Side-chain replacements in a nanobody against a DUF2958 domain-containing protein

The target is a DUF2958 domain-containing protein from Anaerolineae: MDMLAQVKFFTPDSNWTWYATKFDGQDIFFGLVAGLEVELGYFSLSELQEVRGPWGLPIERDLHFEPQTLRVLIKKHKHERLRQISCSKLKMK

The starting nanobody, numbered sequentially along the chain: DVQLQASGGGSVQAGGSLRLSCVASQNISLSSITGWYRQVPGSQRERVALIIGSLTQYAGSVEGRFTISRDNAKNSIYLQMNNLKPEDSAVYYCRATQRGTYWGQGTQVTVSS

Co-folded model of the target and the binder:
């Protein structure tokens, strides 16, 4: 079953992104978390509201996010992660 | 589901240090936000520190004095508290999210002048 992410949250001063497909009506989302890893999981709205990035900026909701399947989003973020790993291994010599 | 056991509290004099520990009954995902909160009677529970992956965030009143860390092999979350002040006296609770929000039972920290 292709779950559709309806909401995206992101760190404006870091590289963490959350995509939500389900919400329990109170505090808990289920969706995709793209940070150190790219994985499905549960995350708390109240904690997202409290977290601040390294420059003190709050997490924001992407008001321009168009709903997208988790499969597409996983592929996007895993490709970007692999590209970043490849760049970090390049050495000038 | 997930049980959290907090420990390490106690009484210290101002300027002292304590290390809090929180052991989870099962693995907590690397993508899960975990943290420490504290509560003084008559007040709301307040965030002290959060950790998600390698990113840490601290309440301004403890920044530079407290350090949160996580040991995934031991299913444990720690709070190293240095240069303690009387206003740090509270019950400290650890928190994790895994299919729901889970709280430890709390551990009392008392800092004397």
């Amino acid at each position: 079953m292709d779950m559709l992410a309806q909401v995206k949250f992101f760190t404006p001063d870091s590289n963490w992104t959350w995509y939500a497909t389900k919400f329990d009506g109170q505090d808990i989302f289920f969706g995709l978390v793209a940070g150190l890893e790219v994985e499905l999981g549960y995350f708390s709205l109240s904690e997202l509201q409290e977290v601040r990035g390294p420059w003190g900026l709050p997490i924001e909701r992407d008001l321009h996010f168009e709903p997208q399947t988790l499969r597409v989003l996983i592929k996007k973020h895993k490709h970007e992660r692999l590209r970043q790993i490849s760049c970090s291994k390049l050495k000038m010599k | 589901d997930v049980q959290l056991q907090a420990s390490g509290g106690g009484s210290v004099q101002a300027g002292g240090s304590l290390r809090l520990s929180c052991v989870a009954s099962q693995n907590i995902s690397l993508s899960s936000i975990t943290g420490w909160y504290r509560q003084v009677p008559g007040s709301q529970r307040e965030r002290v520190a959060l950790i998600i992956g390698s990113l840490t965030q601290y309440a301004g009143s403890v920044e530079g004095r407290f350090t949160i860390s996580r040991d995934n092999a031991k299913n444990s979350i720690y709070l190293q508290m240095n240069n303690l002040k009387p206003e740090d006296s509270a019950v400290y609770y650890c928190r994790a999210t895994q299919r729901g929000t889970y709280w430890g039972q709390g551990t009392q920290v008392t800092v004397s002048s």

All structures and binding effects described here were computed with a model, not measured.

The first step was Ser54→Leu in CDR2, and predicted binding was essentially unchanged. Serine had only grazed the target's Leu36, and leucine made no consistent contact, so its extra hydrophobic surface apparently went unused.

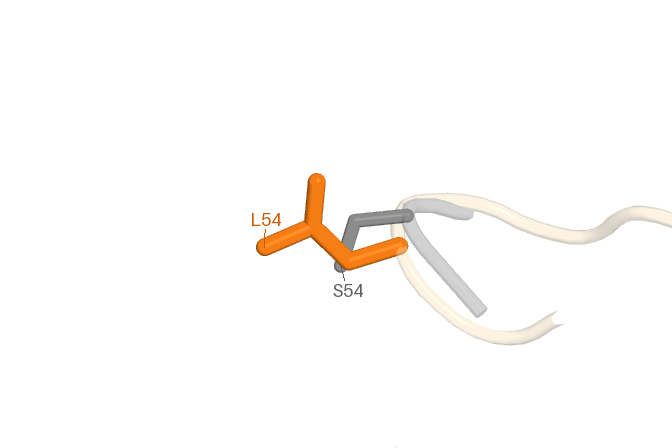
Ser54→Leu with the old binder overlaid on the new pose, old side chain in gray and new in orange, and no target residue (blue in these close-ups) near enough to draw. Each close-up shows one of several predicted models, with close polar atoms joined by dashes; the text goes by what most predictions agree on, which may be fewer bonds.

Next door, Gly53→Ala weakened predicted binding. Glycine had sat at the edge of the target's Trp16 and Leu36, and alanine's methyl group rested against both. The added contact does not explain the loss, but the loop may need a backbone shape that glycine adopts more easily. Gly53 stayed.

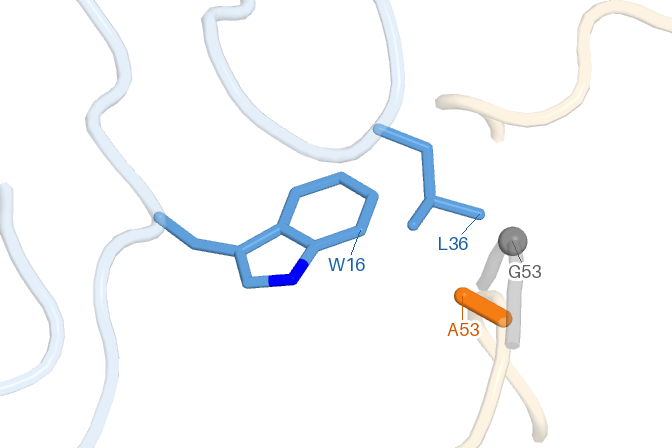
Gly53→Ala beside the target's Trp16 and Leu36.

With Arg95→Phe in CDR3, predicted binding was much weaker. Arginine had formed salt bridges with the target's Asp27 and Glu47 and a hydrogen bond to Ser44. Phenylalanine can do neither, and the variant could not be placed on the target with confidence. This acidic patch probably needs a positively charged partner, and the arginine was retained.

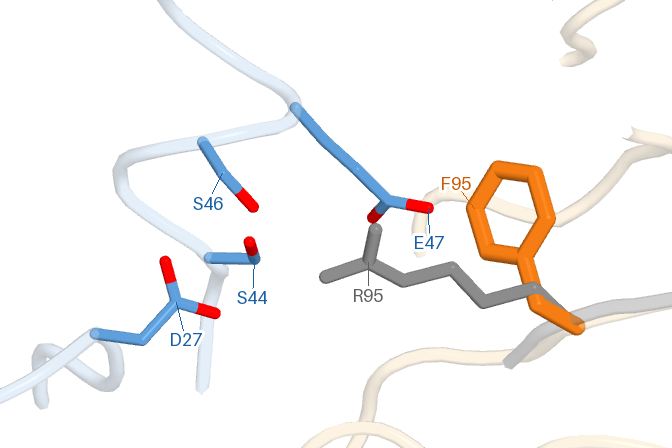
Arg95→Phe laid onto the earlier design's pose, with the target's Asp27, Ser44, Ser46 and Glu47.

Gly100→Phe, also in CDR3, made no real difference to predicted binding. Neither residue held a stable contact with the target, although the binder's Thr97 traded its contact with the target's Tyr42 for one with Ser44. The ring seemed to find no partner and was not kept.

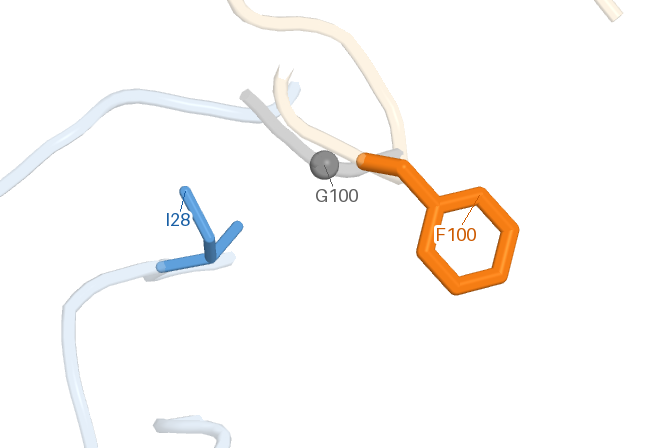
Gly100→Phe near the target's Ile28.

Gln57→Thr in CDR2 greatly improved predicted binding. Glutamine had simply leaned against Arg52 in a target loop, whereas threonine hydrogen-bonded to that residue's backbone. A short, branched side chain has little freedom to lose on binding, which may have made this bond especially favorable. The variant became the best design so far.

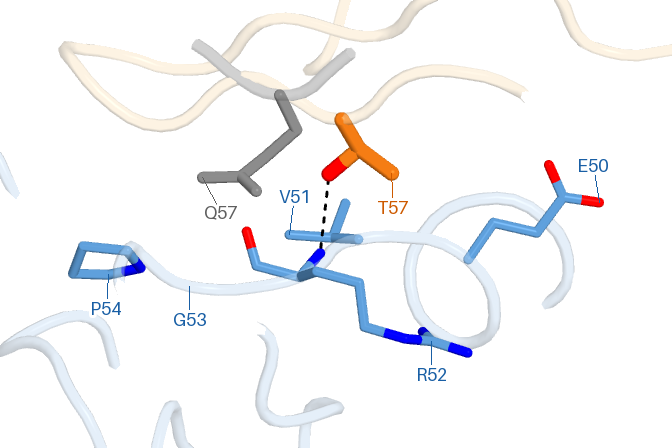
Gln57→Thr beside the target's Glu50, Val51, Arg52, Gly53 and Pro54.

At the same position, Thr57→Asn reduced predicted binding. Asparagine bonded to the backbone of the target's Glu50 instead of Arg52 and lay against Glu50 and Val51. The binder's Thr56 picked up a backbone bond with Arg52, while its Ser31 lost one to the target's Glu39. Threonine's particular geometry seemed to matter more than polarity alone, and it stayed.

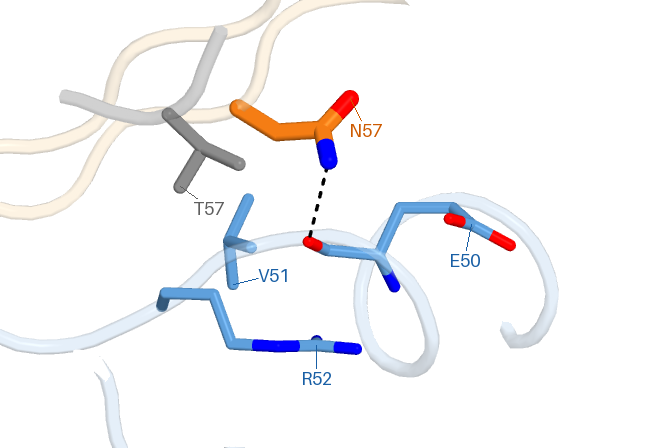
Thr57→Asn with the target's Glu50, Val51 and Arg52.

The next step, Leu50→His in CDR2, left predicted binding much weaker. Leucine had rested on Glu47 in a target helix, and histidine touched both Glu47 and Glu50. Meanwhile, Glu47 lost its hydrogen bond from the binder's framework Tyr37 and gained one from Thr97. A rigid, polar ring may have disturbed the arrangement around this glutamate, so leucine was retained.

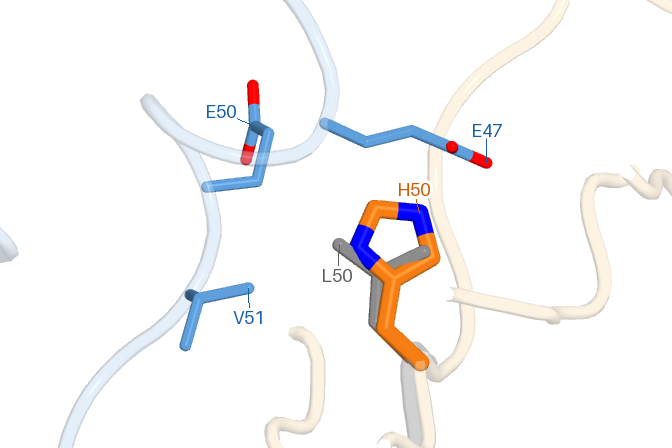
Leu50→His facing the target's Glu47, Glu50 and Val51.

Gly53→Ser and Leu55→Gly were made together in CDR2, and predicted binding fell sharply. Leu55 had covered the target's Ser14 and Trp16, but glycine only brushed the target loop from Arg52 to Pro54. Ser53 hardly reached Trp16, and the binder's Ser31 lost its hold on the target's Val33 and Glu39. Removing leucine's packing and altering the loop's flexibility could both have contributed. Neither replacement was kept.

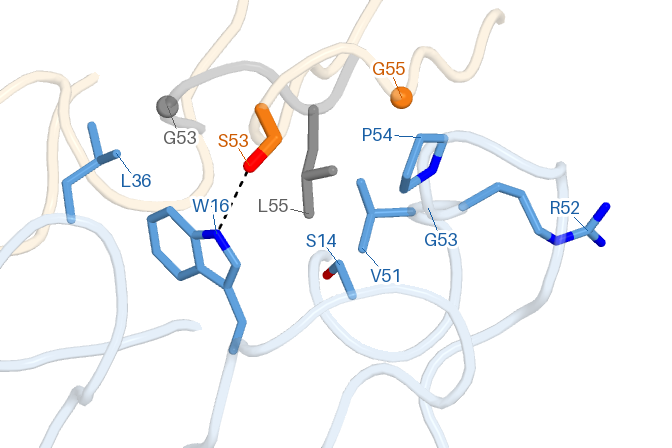
Gly53→Ser and Leu55→Gly with the target's Ser14, Trp16, Leu36 and Val51 through Pro54.

Predicted binding stayed about level after Ile52→Leu in CDR2. Isoleucine had packed against the target's Trp16, and leucine reached Trp18 as well, though the binder's Ser31 lost its backbone bond to the target's Glu39. This aromatic surface appeared to accept either aliphatic shape, and the best design so far kept isoleucine.

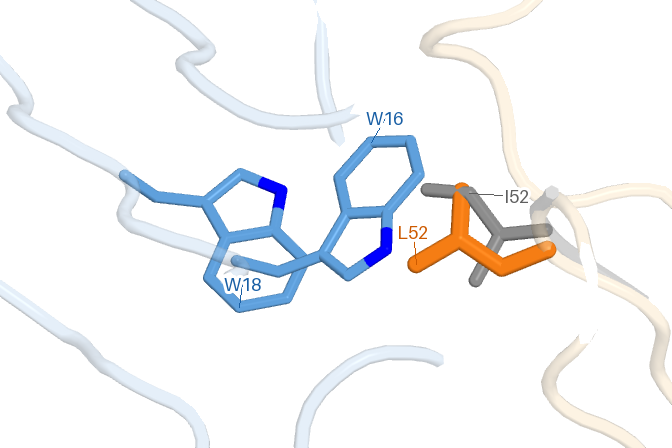
Ile52→Leu against the target's Trp16 and Trp18.

Arg99→Ile in CDR3 likewise left predicted binding about where it was. Arginine had lain against the target's Tyr42, while isoleucine had no lasting contact. Other contacts shifted in both directions, so either the Tyr42 contact was worth little or its loss was offset. Arg99 remained.

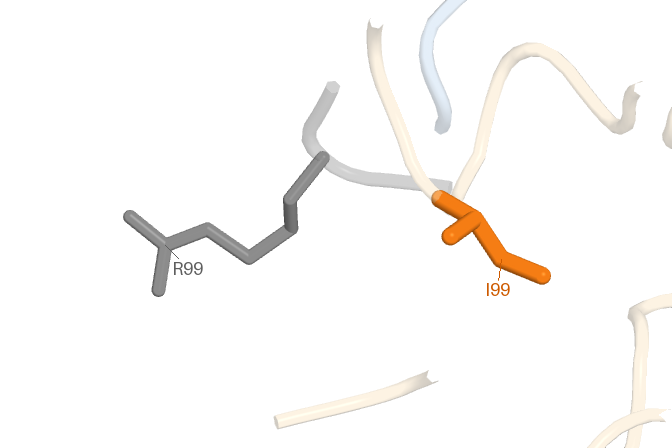
Arg99→Ile with the old binder overlaid on the new pose and no target residue close enough to draw.

The neighboring replacement, Gln98→Ile, had no appreciable effect on predicted binding and was not carried forward. Both side chains only skimmed the target's Tyr42, probably leaving too little contact for added hydrophobicity to matter.

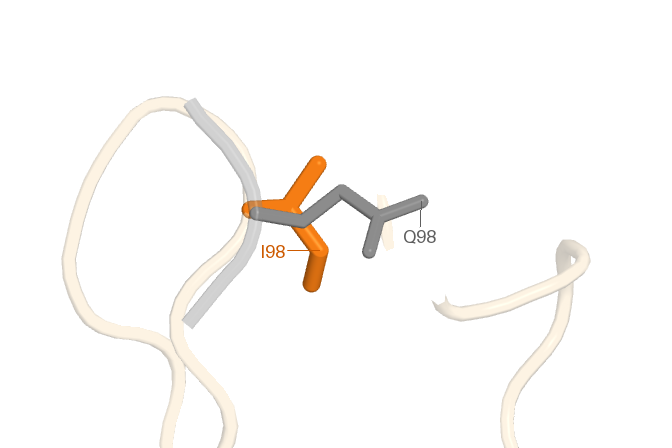
Gln98→Ile, with no target residue within drawing range.

Back in CDR2, Thr57→Asp greatly reduced predicted binding. Aspartate kept the hydrogen bond to the backbone of the target's Arg52 and packed against Val51 and Arg52, so that bond alone was not enough. A likely cost was bringing a negative charge near the target's Glu50 and partly shielding it from water. The binder's Tyr37 also lost its bond to the target's Glu47. Threonine stayed.

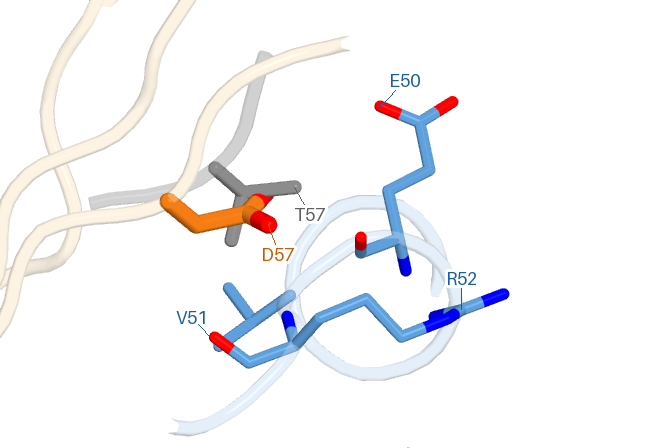
Thr57→Asp beside the target's Glu50, Val51 and Arg52.

In CDR1, Leu30→Ser left predicted binding practically unchanged. Leucine had been in marginal contact with the target's Trp16 and Glu39, and serine was similarly distant from those two and Glu37. The position seemed peripheral in this design, and leucine was left in place.

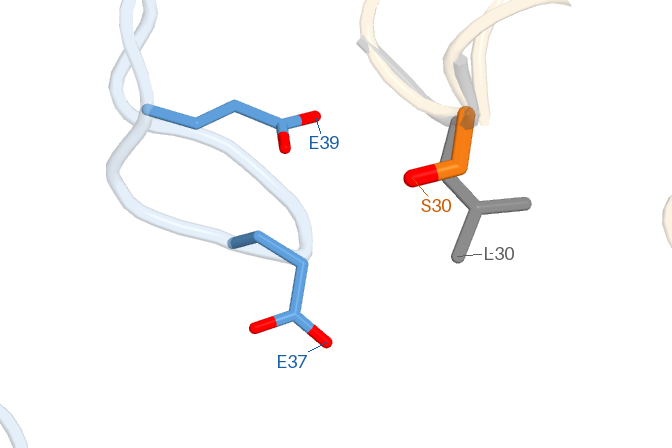
Leu30→Ser near the target's Glu37 and Glu39.

Predicted binding was stronger with Ser31→Asn, one residue along. Serine had touched the target's Val33 and hydrogen-bonded to Glu39. Asparagine gave up those bonds but formed new ones to the backbone of Val33, Leu36 and Glu37, and its packing extended to Trp16 and Glu37. An amide can both donate and accept hydrogen bonds, which plausibly suits the exposed backbone where this strand runs into a loop. This was now the best design so far.

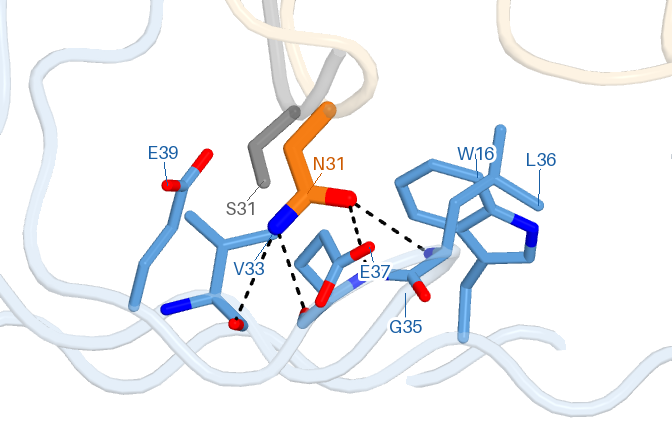
Ser31→Asn among the target's Trp16, Val33, Gly35, Leu36, Glu37 and Glu39.

Ile52→Val in CDR2 came together with Gln98→Arg in CDR3, and predicted binding improved. Valine kept isoleucine's contacts with the target's Trp16 and Val51, while arginine, like glutamine, scarcely reached Tyr42. The binder's Ile33 gained packing against the target's Leu48 and Val51. The smaller valine may have allowed a closer fit, or the added positive charge may have suited this acidic face, but neither replacement was tested alone. Both were carried forward.

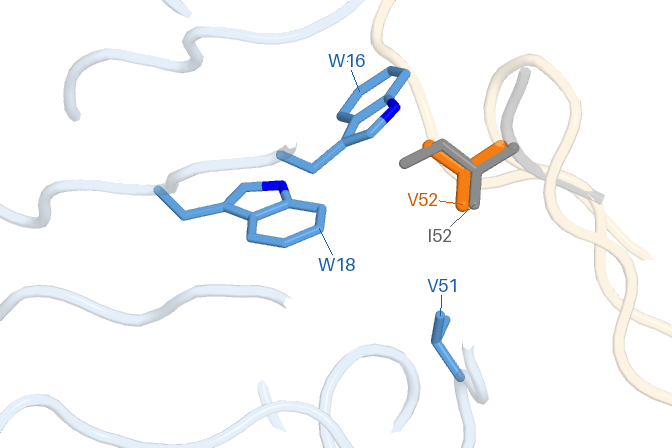
Ile52→Val with the target's Trp16, Trp18 and Val51.

Combining Asn31→Gly in CDR1 with Arg99→Lys in CDR3 weakened predicted binding. Glycine made backbone hydrogen bonds to the target's Trp18 and Glu39, but asparagine's packing and its bonds to Val33, Leu36 and Glu37 were gone. Lysine rested on the target's Tyr42 just as arginine had. The lost amide is the likelier cause, although the pairing leaves that unproven. Both replacements were dropped.

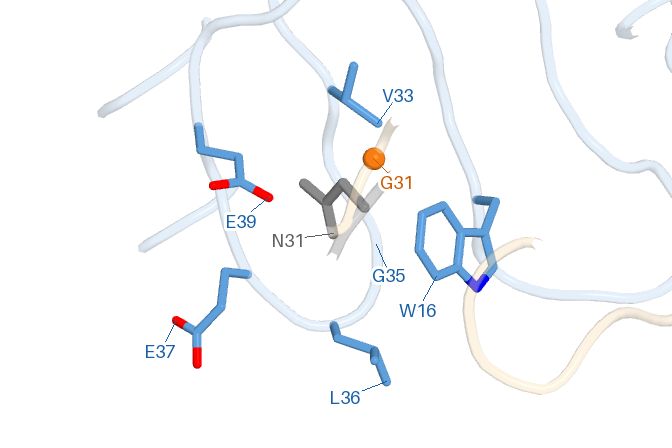
Asn31→Gly with the target's Trp16, Val33, Gly35, Leu36, Glu37 and Glu39.

Another step paired Asn31→Ile with Gly53→Val, and predicted binding was reduced. Isoleucine lay against the target's Trp18, Val33, Phe43 and their neighbors, without asparagine's hydrogen bonds. Valine packed on Trp16, Trp18 and Val33, where glycine had made little contact. Elsewhere, the binder's Arg95 lost its salt bridge to the target's Asp27. The added bulk may have shifted the binder at the expense of its polar contacts, though the two effects cannot be separated. Neither was kept.

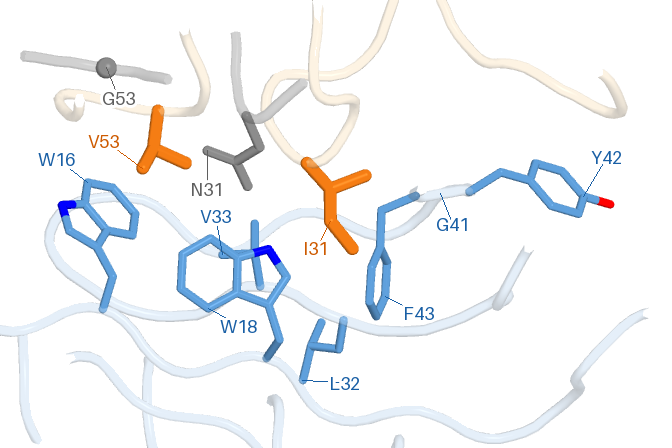
Asn31→Ile and Gly53→Val with the target's Trp16, Trp18, Leu32, Val33, Gly41, Tyr42 and Phe43.

Val52→Glu in CDR2 made predicted binding far weaker. Valine had sat against the target's Trp16 and Val51. Glutamate kept Trp16, lost Val51, and both touched and hydrogen-bonded to Trp18. That bond probably could not repay the cost of putting a carboxylate in a hydrophobic patch, and valine was retained.

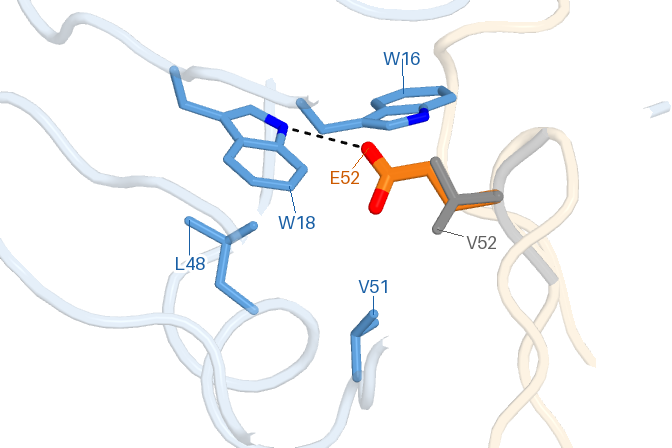
Val52→Glu among the target's Trp16, Trp18, Leu48 and Val51.

The best design overall carried Ser31→Asn, Ile52→Val, Gln57→Thr and Gln98→Arg. Its interface was modelled with confidence, and its predicted binding was much stronger than that of the starting nanobody.

Its sequence: DVQLQASGGGSVQAGGSLRLSCVASQNISLNSITGWYRQVPGSQRERVALIVGSLTTYAGSVEGRFTISRDNAKNSIYLQMNNLKPEDSAVYYCRATRRGTYWGQGTQVTVSS

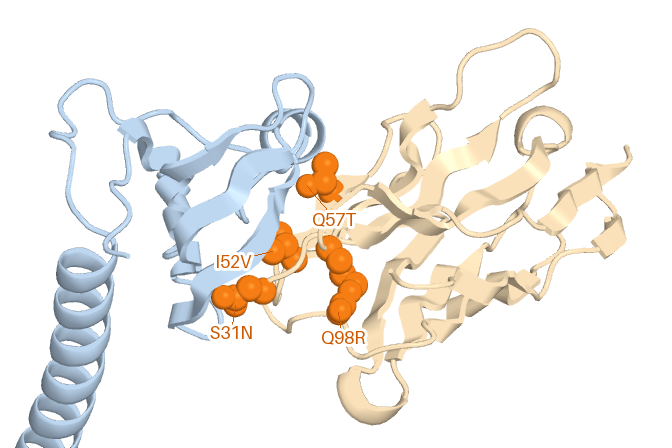
The final complex, with the target in pale blue, the binder in pale orange and the side chains that differ from the start as orange spheres.

Against this target, the predictions favor a binder with three polar anchors. Arg95 supplies a positive charge for the target's Asp27 and Glu47. Thr57 offers a small, neutral hydrogen-bonding group to the backbone of the target's Arg52, and Asn31 fits an amide against the backbone of the target's Val33, Leu36 and Glu37.

Between these anchors, the predictions favor modest aliphatic side chains: valine, isoleucine or leucine at binder position 52 against the target's Trp16, and leucine at 50 against the target's helix. Glycine is preferred at 53, and Leu55 is probably worth keeping, although it was only changed as part of a pair. Binder positions 30, 54, 98, 99 and 100 tolerated the single replacements tried but gained nothing from them.

The changes to avoid, by these predictions, are an acidic residue at 52 or 57, asparagine at 57, histidine at 50, added bulk at 53 and an aromatic ring in place of Arg95. Several variants gained contacts and still had weaker predicted binding, so a side chain's chemistry and fit were better guides than how much of the target it touched.